# Designing a minibinder for an ECF sigma factor

Our target is an RNA polymerase sigma-70 factor of the ECF subfamily, from Sedimentibacter.

Target sequence: MGNNEYFCKVYTIAFRLTGEERIASQMSVLAIENIAPKMNTGDIPSIVLKDTAMEIMKIFLSEPDFQTFYFNKTSNDTVSQNLMLQKAVLSLEPINRAAIVWRDMLGFKIDDLAVAAKCSKQTLYCELNNARNHLRTKLFECSEKEII

Starting minibinder: SSIFSMRGMDKQRRKEKAELEEELAELKEKLAKTDSPKERKKLKKQIYEVQQMIIQVEQGGADNKEFVNGLQ

Structure prediction before any mutation:
């Protein structure tokens, strides 16, 4: 994985959590800076990305200034339920938001998030379930509006 | 395929269940090979904890009955 691809992926994670370009950039830089002293020559790129994502989760869950709630009133985009679902993620409580981004966006195992969040796997499976149910409700509401 | 979708969330949930069921099978296999009462008790506790997590994941999938009751 090249450096440009790495930075883009780190930023994308941060943007999914925060919904704002400036805050996402600040969180990305902080995470990369925190990880950089721990990196060694020959590190595997996929491990570096996961370690950085774990650091992002630690920062996001511990720093209230990054835990922005976003209400987007723009519904004129024809692209879809996927965009509306992504915006609905920003309405979730921080732990629910972290869980669904970690698992449903990134595909990483809950075990690793439990380490970063310093809570049990059982708690995270519960929070993930709650997050998915919330998003299903939002998607159902959007589908009803599109039908009329 | 995309970042978020109903199909994607269901796919990840089913993958989670499969991962936990594999862990459960490994623990049960280890229990079958373990004679020490102390170690067997520890394994049985671990098995119980994994079973509880599977229940949580399944509850996230109790989906179609409520959606089908009506227009769907």
């Amino acid at each position: 994985m090249g450096n440009n691809e790495y930075f883009c992926k780190v930023y994308t994670i941060a943007f999914r959590l925060t919904g704002e370009e400036r805050i996402a950039s600040q969180m990305s830089v902080l995470a990369i800076e925190n990880i950089a002293p721990k990196m060694n020559t020959g590190d595997i790129p996929s491990i570096v990305l996961k370690d950085t994502a774990m650091e992002i989760m630690k920062i996001f869950l511990s720093e209230p200034d990054f835990q922005t709630f976003y209400f987007n009133k723009t519904s004129n985009d024809t692209v879809s339920q996927n965009l509306m679902l992504q915006k609905a993620v920003l309405s979730l409580e921080p732990i629910n938001r972290a869980a669904i981004v970690w698992r449903d966006m990134l595909g990483f195992k809950i075990d690793d998030l439990a380490v970063a969040a310093k809570c049990s796997k059982q708690t995270l499976y519960c929070e993930l379930n709650n997050a998915r149910n919330h998003l299903r409700t939002k998607l159902f509401e959007c589908s009803e509006k599109e039908i009329i | 395929s995309s970042i978020f979708s109903m199909r994607g969330m269901d796919k990840q949930r089913r993958k989670e269940k499969a991962e936990l069921e594999e862990e459960l099978a490994e623990l049960k296999e280890k229990l079958a090979k373990t004679d020490s009462p102390k170690e067997r008790k520890k394994l049985k506790k671990q098995i119980y904890e994994v079973q509880q997590m599977i229940i949580q994941v399944e509850q996230g999938g109790a989906d179609n009955k409520e959606f089908v009751n009506g227009l769907q």

Every structure here is a computer model, and every effect on binding is predicted from those models rather than measured.

## E23W

We begin in the binder's first helix, where E23 forms a salt bridge with target K121. With tryptophan there, predicted binding is weaker. The variant cannot be placed reliably on the target, but the lost charge pairing is a plausible cause. The starting sequence remains our working design.

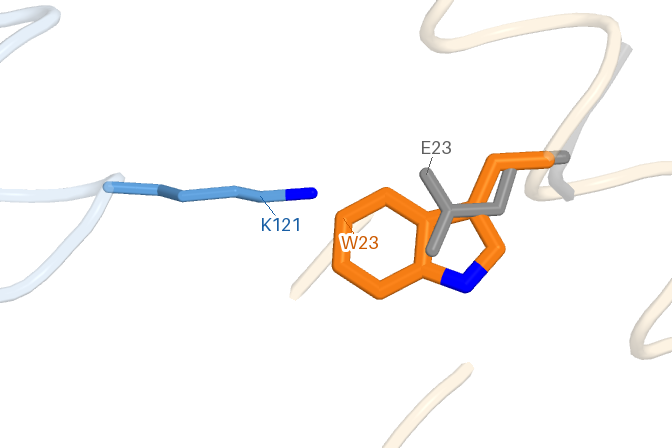
E23W beside target K121, with the variant laid onto the earlier pose, the old side chain in gray, the new one in orange and the target in blue. Each close-up shows one of several predicted models, with close polar atoms joined by dashes; only those that persist from model to model count as bonds in the text.

## M9R

In the same helix, M9 rests against target D104, R132 and L135. Replacing it with arginine makes predicted binding much weaker, and no dependable pose emerges. Arginine could in principle pair with D104, but a positive charge probably sits badly beside R132 and the nonpolar L135.

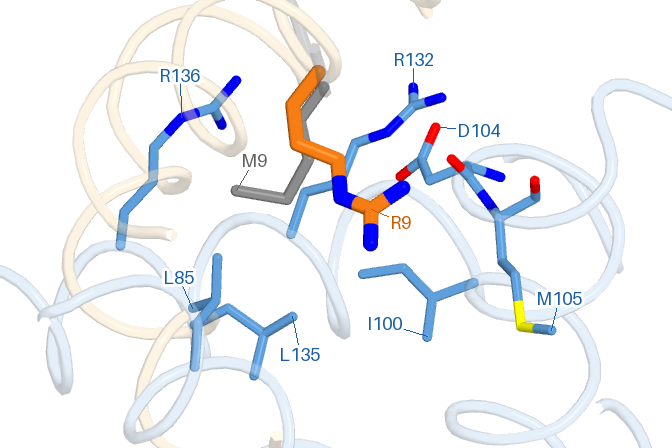
M9R laid onto the earlier pose, among target residues including D104, R132 and L135.

## F4Y

Now take F4, in the binder's opening loop, which nestles among target L85, V89, I100, V101, D104 and M105. Tyrosine adds just a hydroxyl group. Predicted binding is weaker. The pose is uncertain, so we can only infer that these largely hydrophobic surroundings accommodate a polar tip poorly.

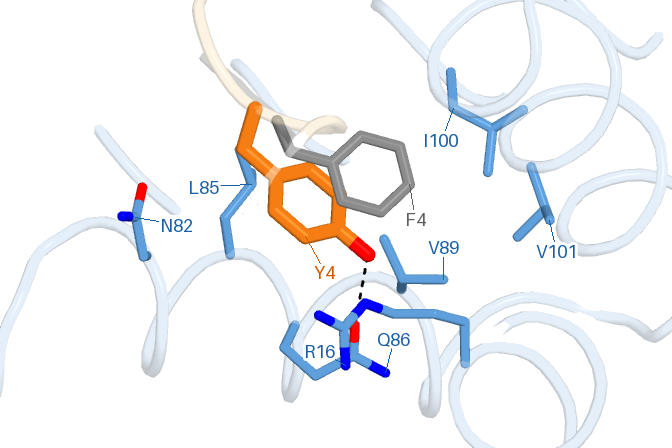
F4Y with target residues including L85, V89, I100 and V101.

## R13Y

Binder R13, in the first helix, lies close to another positive charge, target R136. What happens with a neutral tyrosine? Predicted binding comes out weaker. The binder adopts a different pose, in which Y13 lies against target R103 and hydrogen bonds to its backbone. That arrangement apparently offers less than the one it displaces.

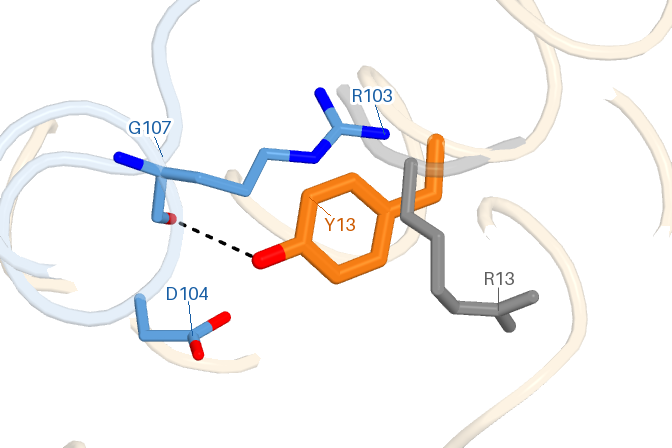
R13Y near target R103, D104 and G107, with the old binder laid onto the new pose.

## F4T

We return to binder F4 and its patch around target L85, I100 and M105, this time with threonine. The result is weaker predicted binding, with no clear placement of the binder. A short, partly polar side chain probably covers little of the surface the ring reaches.

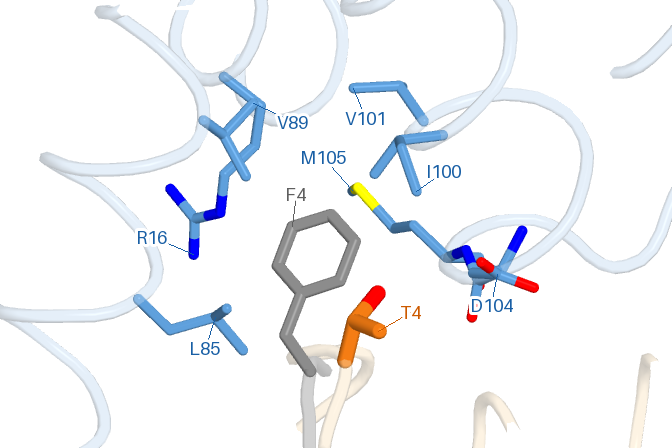
F4T with target residues including L85, I100, D104 and M105.

## F4A

Alanine trims binder F4 to a methyl group, removing the ring that touches target L85, V89 and I100. Predicted binding is much weaker. Again there is no trustworthy pose, but together the replacements here suggest that the patch favors a side chain both large and nonpolar.

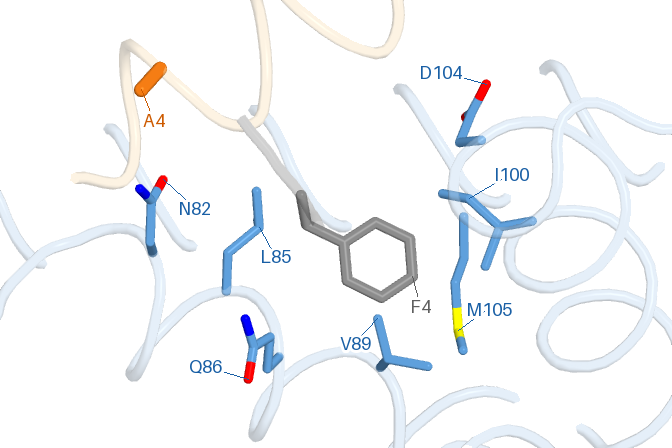
F4A laid onto the earlier pose, with target residues including L85, V89, I100 and M105.

## G60T

Over in the binder's second helix, the backbone of G60 hydrogen bonds to target R136. Threonine at this position gives weaker predicted binding. T60 lacks that bond and only grazes target N129. Binder F67 gains contact with R136, while binder M9 loses target L135. The added side chain may disturb how the helix settles against the target.

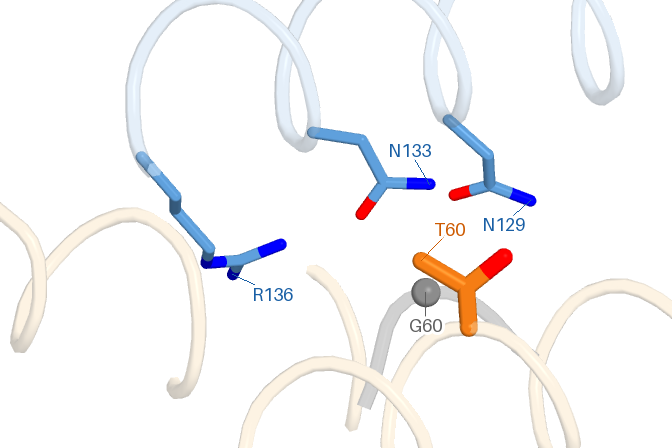
G60T with target N129, N133 and R136.

## V57F

About a turn away, binder V57 leans on target Y125, and this variant offers that tyrosine a phenylalanine instead. Predicted binding becomes much weaker. Aromatic rings can stack well, but there may be too little room here. Without a reliable pose, crowding remains a guess.

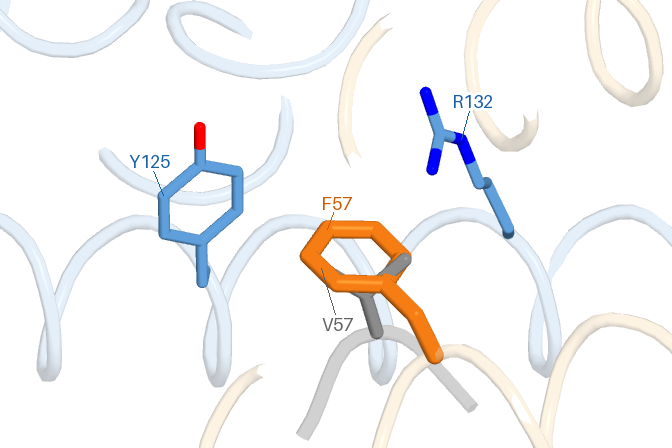
V57F with target Y125 and R132.

## R13M

Methionine keeps the flexibility of binder R13 while removing its charge from the vicinity of target R136. We get weaker predicted binding. M13 settles against target R132, and the contacts give no clear reason for the decline. Relieving the apparent repulsion does not seem to be enough.

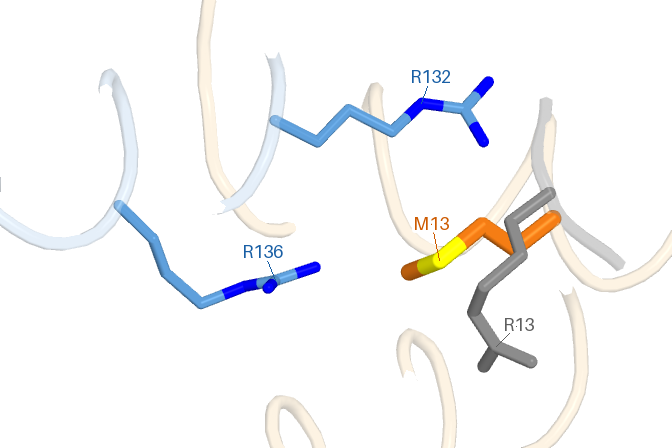
R13M with target R132 and R136.

## E16D

Binder E16, in the first helix, forms salt bridges with target R103 and R132, presses against R103 and Y125, and sits near the negative D104. Aspartate keeps the charge on a side chain one carbon shorter. Predicted binding is much stronger, and E16D joins the working design.

D16 retains the salt bridges and the Y125 contact without the close approach to D104. Nearby, binder K15 is no longer close to the like charge of R103, and binder Q12 trades its hydrogen bond to R103 for packing. Binder F4 loses target V101. The likely benefit is that the shorter acid keeps the attraction with less repulsion.

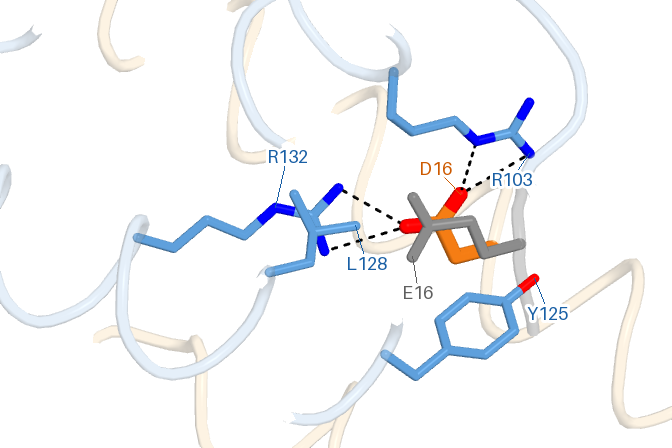
E16D with target R103, Y125, L128 and R132.

## R13W

With D16 in place, binder R13 lies against target R132. Put tryptophan there, and predicted binding is weaker than for the working design. W13 hardly reaches R132, and binder K15 is back near target R103. The bulky ring seems unable to reproduce the arginine's packing.

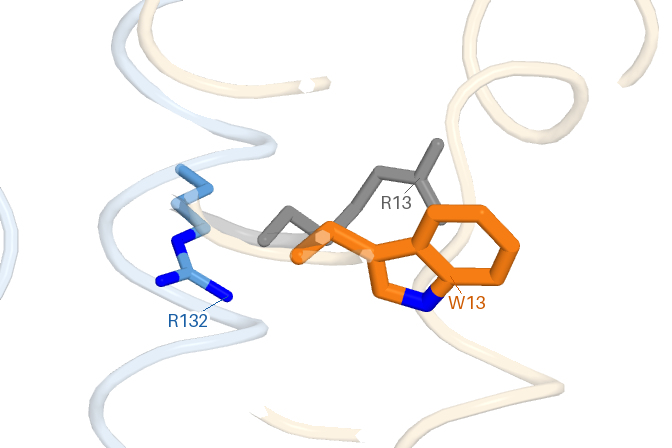
R13W beside target R132.

## E19K

Further along the first helix, binder E19 forms a salt bridge with target R103. Lysine reverses its charge. The variant shows weaker predicted binding. K19 finds no lasting partner on the target, and although binder Q12 gains hydrogen bonds to the side chain and backbone of R103, they apparently cannot make up for the salt bridge.

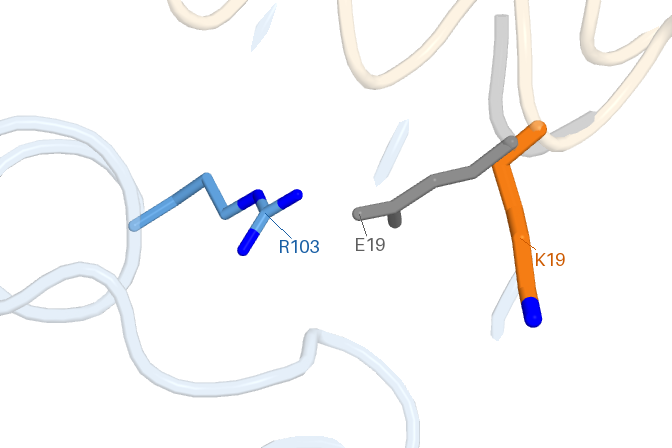
E19K beside target R103.

## L20P

Next door, binder L20 touches target Y125, and the replacement is proline. Predicted binding turns out much weaker, with no well-defined pose. Proline lacks the backbone hydrogen that helical bonding requires, so it probably distorts the first helix as well as removing the leucine's contact.

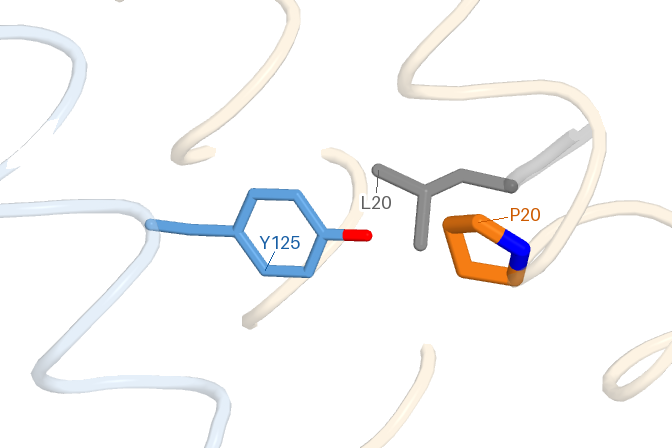
L20P beside target Y125.

## M53Q

In the second helix, binder M53 stretches across target K121, Q122 and Y125. Glutamine is similar in length but polar. Here predicted binding is much weaker. Yet Q53 keeps those neighbors and adds a backbone hydrogen bond to Q122, while binder L71 picks up target F140. The contacts do not explain the loss, though partly burying a polar amide may be costly.

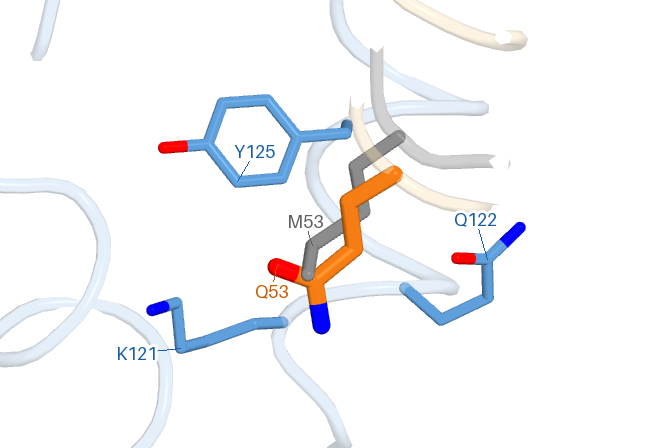
M53Q with target K121, Q122 and Y125.

## M6F

Early in the first helix, binder M6 touches target L85, R136 and L139. With phenylalanine, predicted binding is essentially unchanged, so we keep methionine. The ring holds those contacts and also reaches target Q81 and L135, but binder F4 loses target I100. The gain and loss may cancel.

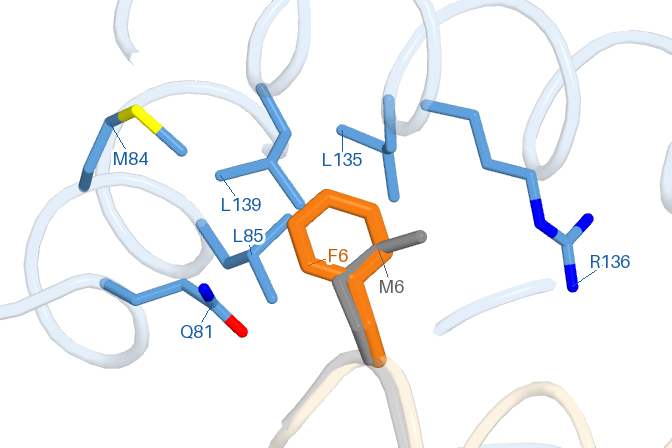
M6F among target Q81, M84, L85, L135, R136 and L139.

## Q52N

Binder Q52, in the second helix, only brushes target Q122. Shortening it to asparagine leaves predicted binding about the same. N52 makes no consistent contact with the target, and presumably there is little to lose here. The working design retains Q52.

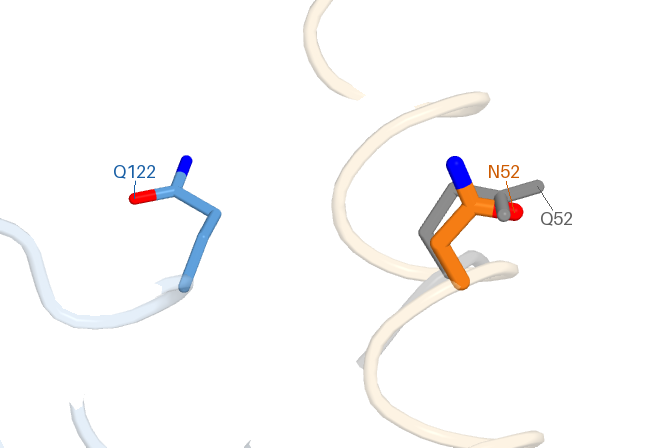
Q52N beside target Q122.

## R13Y alongside D16

Binder R13, resting on target R132, again becomes tyrosine, now in a design carrying D16. Predicted binding is stronger, and we carry R13Y forward with E16D.

Y13 maintains the R132 contact and hydrogen bonds to target N129. The pose shifts: binder Q12 gives up packing against target R103 and hydrogen bonds to target D104, binder K15 moves against R103 despite their like charges, and binder M6 leaves target R136.

Remember that with E16, this same replacement gives a different pose and weaker predicted binding. Only position 16 separates the two variants, so D16 plausibly supports an arrangement in which tyrosine can use both its ring and its hydroxyl.

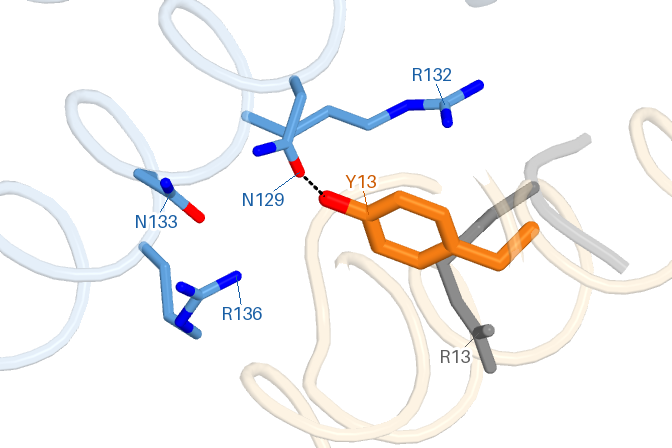
R13Y with target N129, R132, N133 and R136.

## M9F

Binder M9 now contacts target R132, L135 and R136. Exchanging it for phenylalanine makes no appreciable difference to predicted binding, and M9 stays. F9 has the same partners, while binder M6 gains target F140. Set beside M9R, this suggests that nonpolar character matters more here than exact shape.

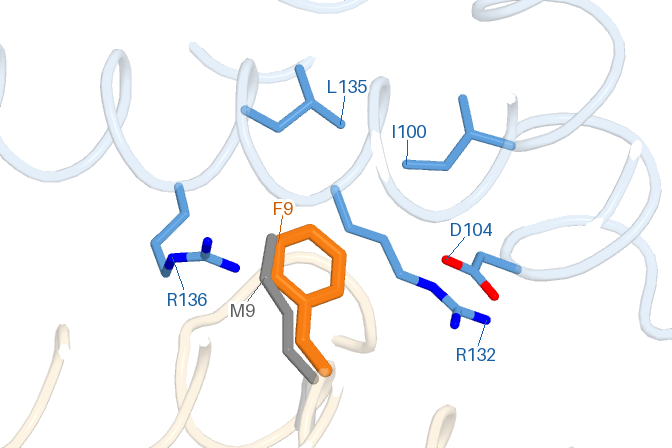
M9F with target I100, D104, R132, L135 and R136.

## N64Q

In the second helix, binder N64 both hydrogen bonds to target R136 and rests against it. Glutamine carries the same amide one carbon further out. Predicted binding is much weaker. Q64 keeps the hydrogen bond but loses the packing. Binder M9 also loses R136, and binder Q12 loses its hydrogen bond to target D104, although binder M6 gains target L135 and R136. The extra length may unsettle the fit around R136, so N64 stays.

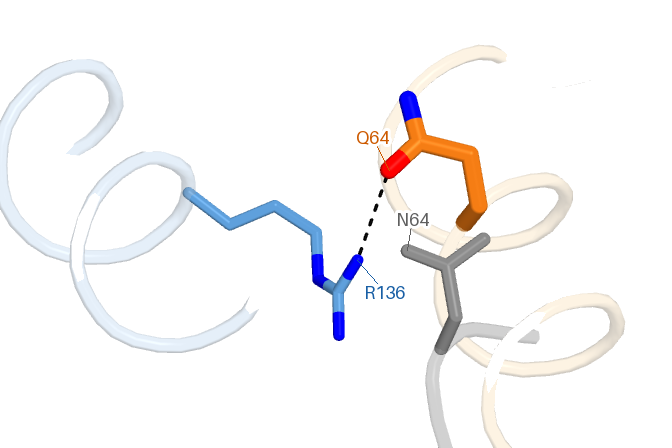
N64Q beside target R136.

## What this target wants from a binder

The best design overall is E16D/R13Y, with a confidently modelled interface and much stronger predicted binding than the start.

Final sequence: SSIFSMRGMDKQYRKDKAELEEELAELKEKLAKTDSPKERKKLKKQIYEVQQMIIQVEQGGADNKEFVNGLQ

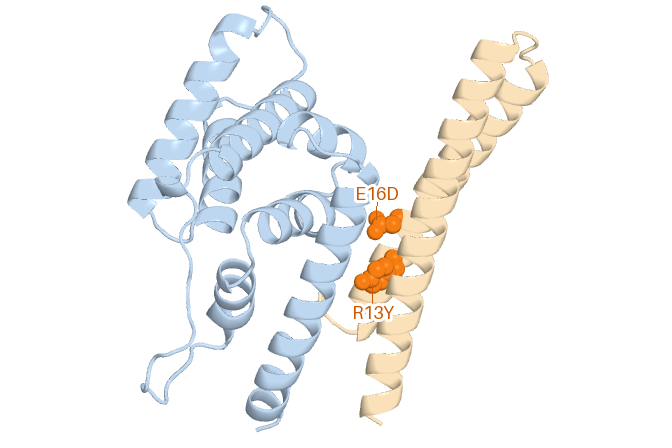
The whole final complex, with the target in pale blue, the binder in pale orange and the E16D/R13Y side chains as orange spheres.

The predictions favor acidic binder residues facing the target's positive charges: D16 bridging R103 and R132, E19 at R103, and E23 at K121. Length matters too, since aspartate at position 16 does far better than glutamate. With that aspartate present, they favor tyrosine at binder position 13, reaching target N129 and R132.

They also favor well-fitted nonpolar side chains. Binder F4 covers the patch around target L85, I100 and M105, and either methionine or phenylalanine at binder position 9 serves beside target L135. Binder L20, M53 and V57 gather around target Y125. At target R136, the short amide of binder N64 is preferred to glutamine, and glycine is preferred to threonine at binder position 60. Binder positions 6 and 52 tolerate the replacements tried.

On the binder, the predictions argue against shrinking F4 or making it polar, placing a positive charge at 9 or 19, and trading the acid at 23 for tryptophan. They also disfavor proline at 20, glutamine at 53 and a bulky ring at 57. An added hydrogen bond or a removed like charge is no guarantee of stronger predicted binding, because the rest of the interface can move in response.